Edits to a minibinder against a Chitinophaga response regulator receiver domain-containing protein

The target is a response regulator receiver domain-containing protein from Chitinophaga.

Target sequence: MKPKILLIIDDDPDDREFFCEALKEVDESAICYACKSGMDAIDMLTSAQLPVPDFIFLDLNMPVLSGKQCLQALKKIRKLEQTHIIIYTTSKLTDDFSETINMGAMHFMTKPTRLSELRDALANVLAENWTLVR

Starting binder sequence: SLSIKERVRAYLRYLLRILKGMDDEEIDELFEKVPVDEDLLSAEVMDALAKEAGLSEEQKKTVENGLRNYYGRLKREQ

In silico complex, binder last:
């Protein structure tokens, strides 16, 4: 089986580290890339400095280029057409859910505060087990 | 492994849970009334789903777009 490739885009270094740690506990073979901003991620993806991810986890609340602006830009990158874009944010707003799904996000995940919750949520998303995703 | 139809139905359950707060029993009852196993993306099935689930026009649009996006991805995987 080929290792899954994940990219987290989040300006909070603690959230990036927490995410990659949880991923390693769910799938030790998975490869976690992290970008501190939407602009950085777009630059690295379009210049082939990153491999094409299977999943992108995208925070909505980022300075300069918002997560929704980043989502819009990512959806225009044709080599990402098979990439699952997952919103990964502190927002619990139904309007944010509706807007990002309408923009082509596959899933909307409110950031868990506990490692066990994040591990379970990641396991369900990676398995595409939508009936268990909260 | 699940069929495309089973995967799309599971994804619809996720959308309904978030948009309407429906639990699994409510969704099961909804699926008994609406023929979601047929062409789920058809206007007829989506109209019936929106009526039985009480979806607003905005919620119906979100469900349609989410399902279309997810289904399109699954078809491209084949």

All structures and effects on binding described here are computed predictions, not measurements.

The first mutant has arginine in place of binder Lys61, a helix 4 residue that only grazes target Asn102. Under this edit, interaction with the target is predicted to be unaffected, and the starting design remains the parent, the design on which further edits are made. Arginine stays just as peripheral, which probably explains the indifference.

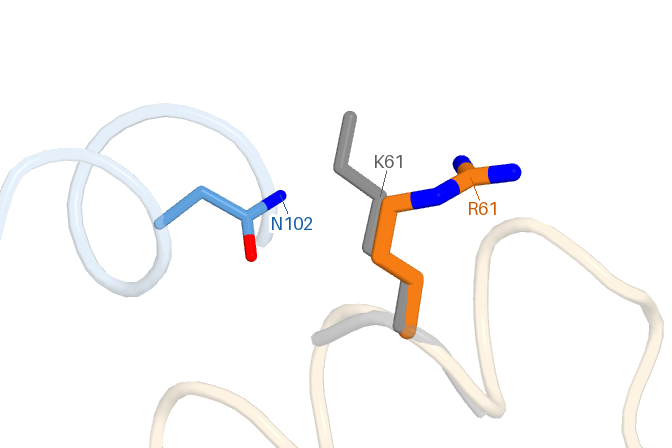
Arginine in place of binder Lys61 near target Asn102, with the old side chain gray, the new one orange and target residues blue. The close-ups each come from a single predicted structure, whose polar contacts are dashed; the description keeps to bonds found in a majority of the models.

The next mutant has leucine in place of Tyr11 and isoleucine in place of Leu19, both in binder helix 1. Tyr11 lies against target Met106 and Trp130 and hydrogen-bonds to the Met106 backbone, while Leu19 rests on target Phe97. Predicted affinity shows a large decline from the parent, which is kept. No reliable bound arrangement emerges. Leucine lacks tyrosine's ring and hydroxyl, a plausible cause, although the two edits cannot be separated.

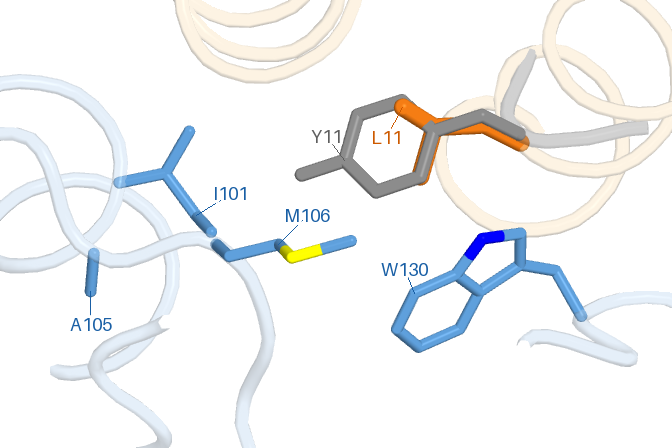
Leucine in place of binder Tyr11, with target Ile101, Ala105, Met106 and Trp130.

Methionine in place of binder Tyr11 is then paired with lysine in place of Arg76, a helix 4 residue at the fringe of target Glu81 and Gln82. This binder is expected to bind far less avidly than the parent and is dropped. Again the complex cannot be modelled with confidence. Since both mutants lacking Tyr11 fare this way, its loss is the likeliest cause, though it is never edited alone.

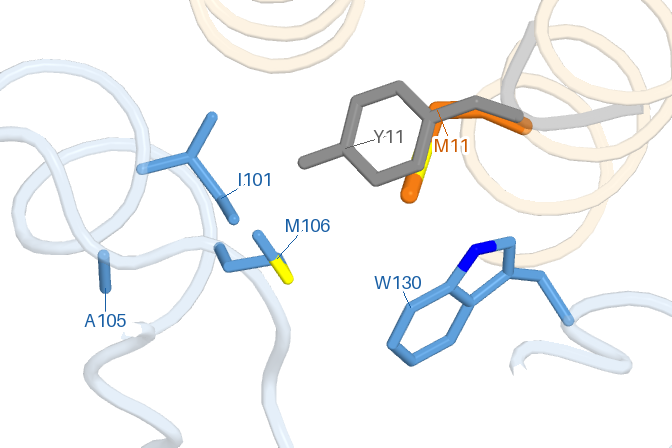
Methionine in place of binder Tyr11, with target Ile101, Ala105, Met106 and Trp130.

Another mutant combines methionine in place of binder Leu19, the contact with target Phe97, and asparagine in place of the outlying Arg76. Binding holds about steady, per the model, and the parent stays. Met19 still meets Phe97 and Asn76 settles against target Gln82, while binder Arg73 loses a hydrogen bond to target His84. Another flexible, nonpolar side chain seems acceptable at position 19.

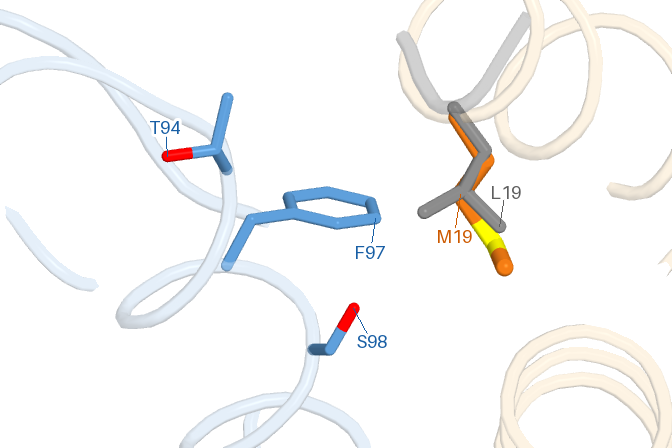
Methionine in place of binder Leu19, with target Thr94, Phe97 and Ser98.

With arginine in place of binder Leu19, the same contact with target Phe97 is edited on its own. Interaction is predicted to be strongly disfavoured, and the edit is discarded. No dependable placement of the binder is found. Given the tolerance of methionine, the likely problem is a bulky charged group on a nonpolar patch.

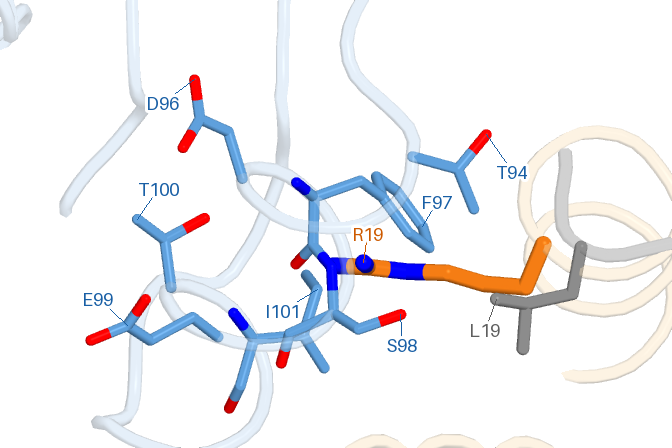
Arginine in place of binder Leu19, overlaid on the parent's pose, with target Thr94, Phe97, Ser98 and Ile101 among the residues drawn.

The following mutant has valine in place of binder Ile18, which lies on target Phe97, and valine in place of binder Thr62, which sits in helix 4 against target Ser98 and Ile101 and hydrogen-bonds to Asn102. Computed affinity improves, and this mutant becomes the parent. Both valines keep the packing, but the bond to Asn102 is gone. Valine is nearly threonine's shape and may suit Ile101 better by being nonpolar, though neither edit can be credited alone.

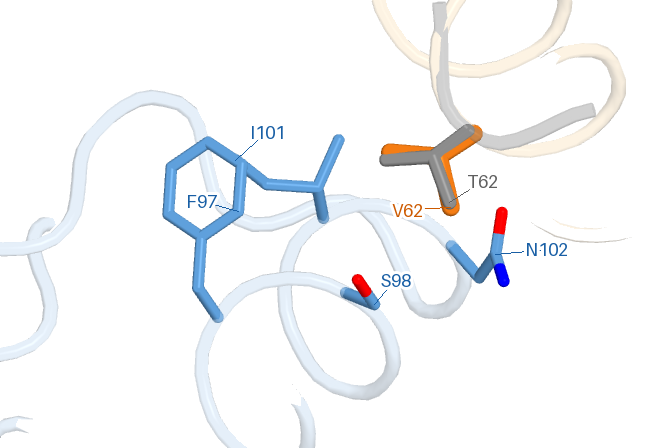
Valine in place of binder Thr62, with target Phe97, Ser98, Ile101 and Asn102.

Next comes isoleucine in place of binder Arg73, in helix 4. In the current parent, this arginine touches target Met106, hydrogen-bonds to the Thr83 backbone and lies near the like charge of Lys75. By prediction, the binder should bind more avidly than the parent, and the edit is carried forward. Ile73 leans on target Gln82. Binder Asn69 gains a hydrogen bond to target Lys75, and binder Arg76 a salt bridge to target Glu81. Relief of repulsion near Lys75 may allow this end of the helix to seat better.

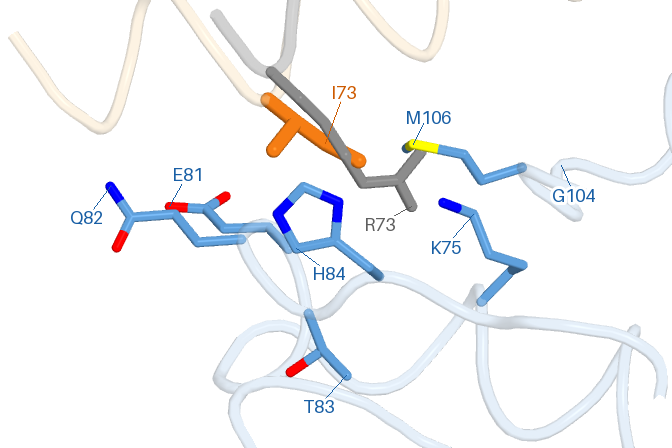
Isoleucine in place of binder Arg73, with target Lys75, Glu81, Gln82, Thr83, His84, Gly104 and Met106.

In binder helix 1, lysine in place of Arg7 is combined with lysine in place of Arg17. Arg7 forms a salt bridge with target Glu128. Arg17 lies on target Thr131, near the like charge of Arg134, and hydrogen-bonds to the backbone of Trp130 and Val133. Modelled binding drops, so the parent is retained. The lysines merely brush Glu128 and Thr131, and binder Arg76 loses its salt bridge. Lysine keeps the charge but seems to lack the reach and hydrogen-bonding breadth needed for these contacts.

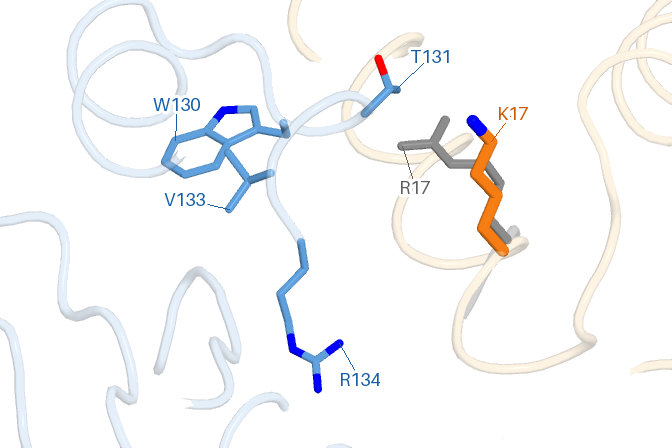
Lysine in place of binder Arg17, with target Trp130, Thr131, Val133 and Arg134.

A further mutant has isoleucine in place of binder Val62, which rests on target Ser98 and Ile101. Under this edit, the predicted interaction is heavily disfavoured, and valine stays. Isoleucine touches the same residues, so the contacts do not explain the result. One possibility is that the site fits threonine or valine but has no room for an extra carbon.

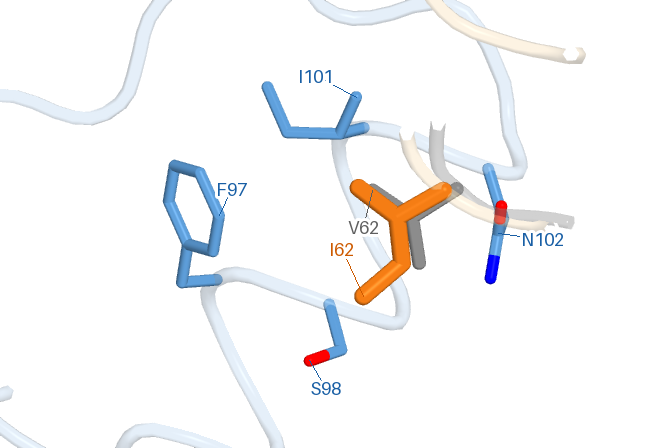
Isoleucine in place of binder Val62, with target Phe97, Ser98, Ile101 and Asn102.

Phenylalanine in place of binder Tyr14 is tested together with phenylalanine in place of binder Leu74. Tyr14, in helix 1, nestles among target Phe97, His107, Trp130 and Val133, hydrogen-bonding to His107 and the Phe108 backbone. Leu74, in helix 4, scarcely reaches target Glu128. Predicted affinity declines steeply, and neither edit is kept. Phe14 retains Phe97 and His107 but loses the hydrogen bonds and the packing on Trp130 and Val133, while Phe74 remains marginal. The missing hydroxyl is the probable cause, although it is not tested separately.

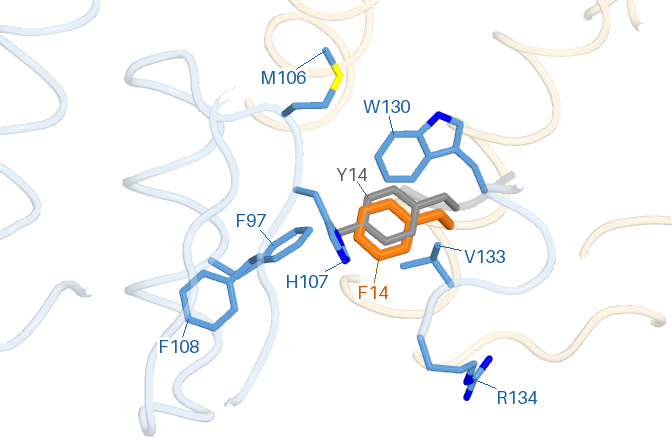
Phenylalanine in place of binder Tyr14, with target Phe97, His107, Phe108, Trp130 and Val133 among the residues drawn.

Leucine in place of binder Lys61 revisits the glancing contact with target Asn102. This binder is expected to bind about as avidly as the parent, which is unchanged. Leucine also hardly meets Asn102. With lysine, arginine and leucine performing alike, the position appears to contribute little.

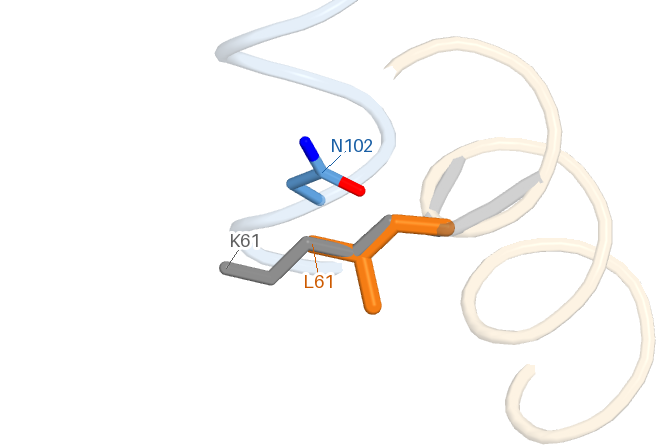
Leucine in place of binder Lys61, with target Asn102.

The next edit is glutamate in place of binder Asn69, a helix 4 residue that sits against target Gly104 and hydrogen-bonds to its backbone and to Lys75. Binding falls sharply, per the model, and the edit is set aside. No trustworthy complex results. Although glutamate could pair with Lys75, it is longer and cannot donate a hydrogen bond to a backbone carbonyl, which may matter more so close to Gly104.

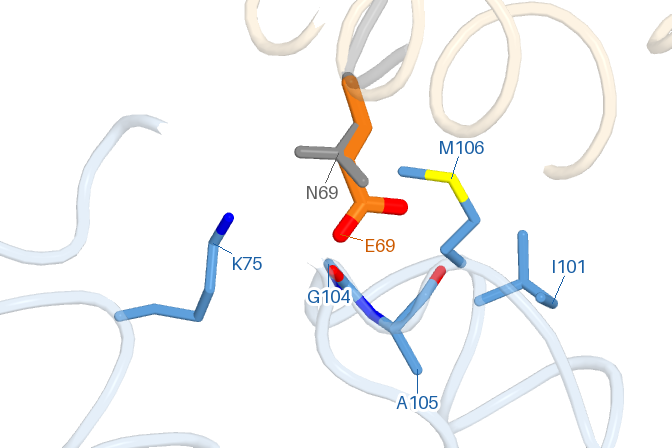
Glutamate in place of binder Asn69, overlaid on the parent's pose, with target Lys75, Ile101, Gly104, Ala105 and Met106.

One turn earlier in that helix, a mutant has histidine in place of binder Asn65, which hydrogen-bonds to target Asn102. Interaction is predicted to be disfavoured, and asparagine is retained. Histidine preserves the bond and adds packing on Asn102, so the contacts offer no clear reason for the decline.

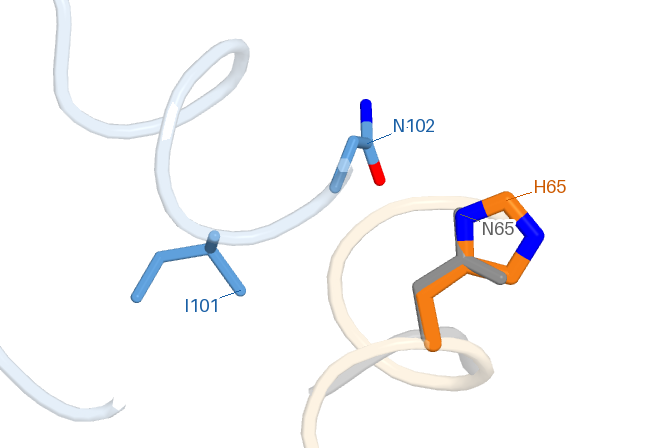
Histidine in place of binder Asn65, with target Ile101 and Asn102.

Lysine in place of binder Arg17, which grips the target backbone at Trp130 and Val133, is now made alone. Computed affinity declines from the parent, which again stands. Lys17 loses the backbone bonds and only skims target Thr131, and binder Tyr14 loses contact with target Val133. This edit could therefore account for the earlier double lysine result, and arginine's guanidinium group seems worth having despite nearby target Arg134.

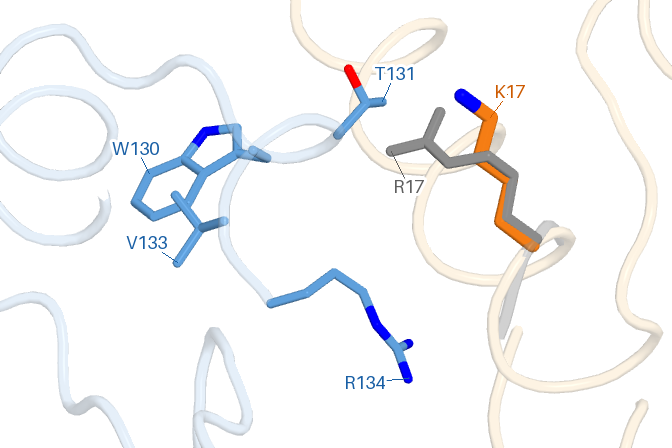
Lysine in place of binder Arg17, with target Trp130, Thr131, Val133 and Arg134.

Tryptophan in place of binder Tyr70 alters a helix 4 residue that lies on target Met106 and Trp130 and hydrogen-bonds to Glu128 and Trp130. The binder should bind less avidly than the parent in the model, and it is not taken further. Trp70 contacts target His84, Glu128 and Trp130 but makes no hydrogen bonds to them, and binder Arg17 and Asn69 also lose bonds. The larger ring apparently cannot make up for the hydroxyl.

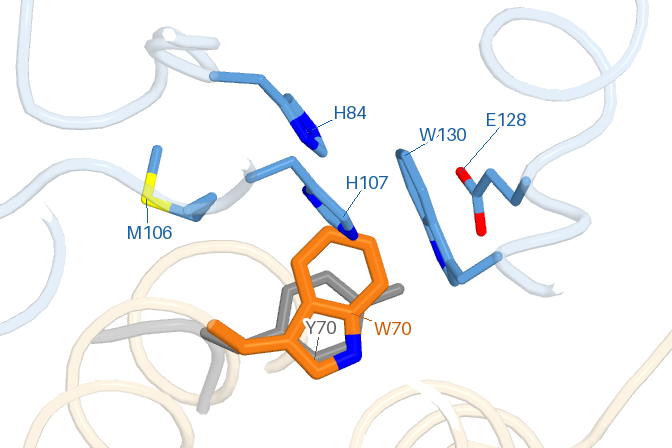
Tryptophan in place of binder Tyr70, with target His84, Met106, His107, Glu128 and Trp130.

Near the end of helix 4, a mutant has lysine in place of binder Glu77, which sits close to the like charge of target Glu128. Predicted binding rises, and this mutant becomes the parent. Lys77 forms a salt bridge with Glu128, hydrogen-bonds to target His84 and lies against Gln82, while binder Arg7 gives up its own bridge to Glu128. Turning repulsion into attraction is the likely source of the gain.

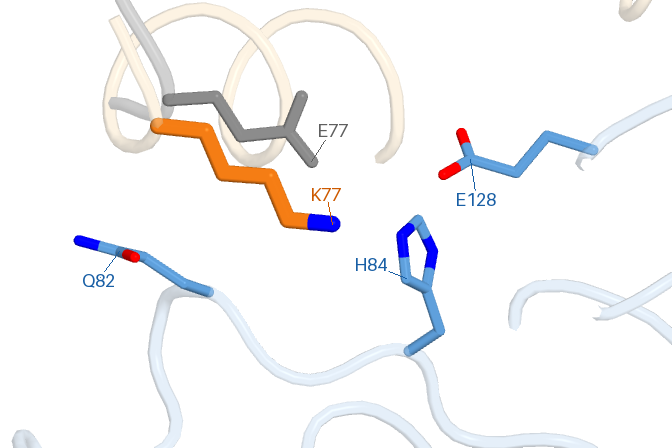
Lysine in place of binder Glu77, with target Gln82, His84 and Glu128.

This last mutant is the best design overall, differing from the start by Val18, Val62, Ile73 and Lys77. Its interface is modelled with confidence, and its predicted binding is far better than that of the starting design.

Final binder sequence: SLSIKERVRAYLRYLLRVLKGMDDEEIDELFEKVPVDEDLLSAEVMDALAKEAGLSEEQKKVVENGLRNYYGILKRKQ

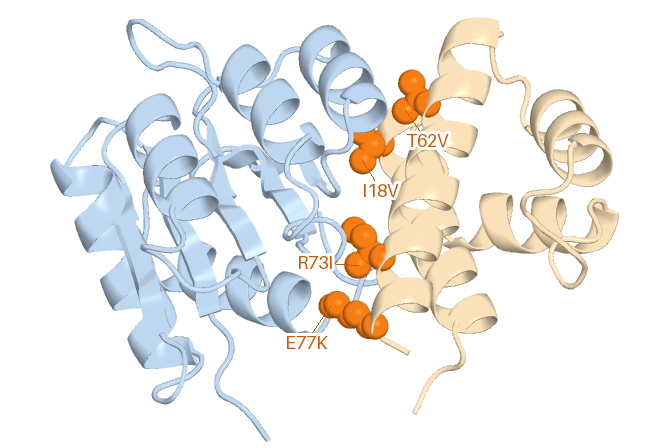
The final complex, with the target pale blue, the binder pale orange and side chains that differ from the start as orange spheres.

On binder helix 1, the predictions favour tyrosines at 11 and 14, whose rings and hydroxyls engage the target surface around Phe97, Met106, His107 and Trp130. They also favour arginine at 17 to hold the target backbone from Trp130 to Val133, and nonpolar side chains at 18 and 19 against target Phe97.

On binder helix 4, they favour a small valine at 62 against target Ile101, asparagines at 65 and 69 for target Asn102 and Gly104, and tyrosine at 70 for target Glu128 and Trp130. Uncharged isoleucine suits position 73, and positive lysine at 77 complements target Glu128, while position 61 is permissive. The predictions argue against replacing the interface tyrosines, putting lysine at 17 or arginine at 19, enlarging the side chains at 62, 65 or 69, and placing like charges beside target Lys75 or Glu128.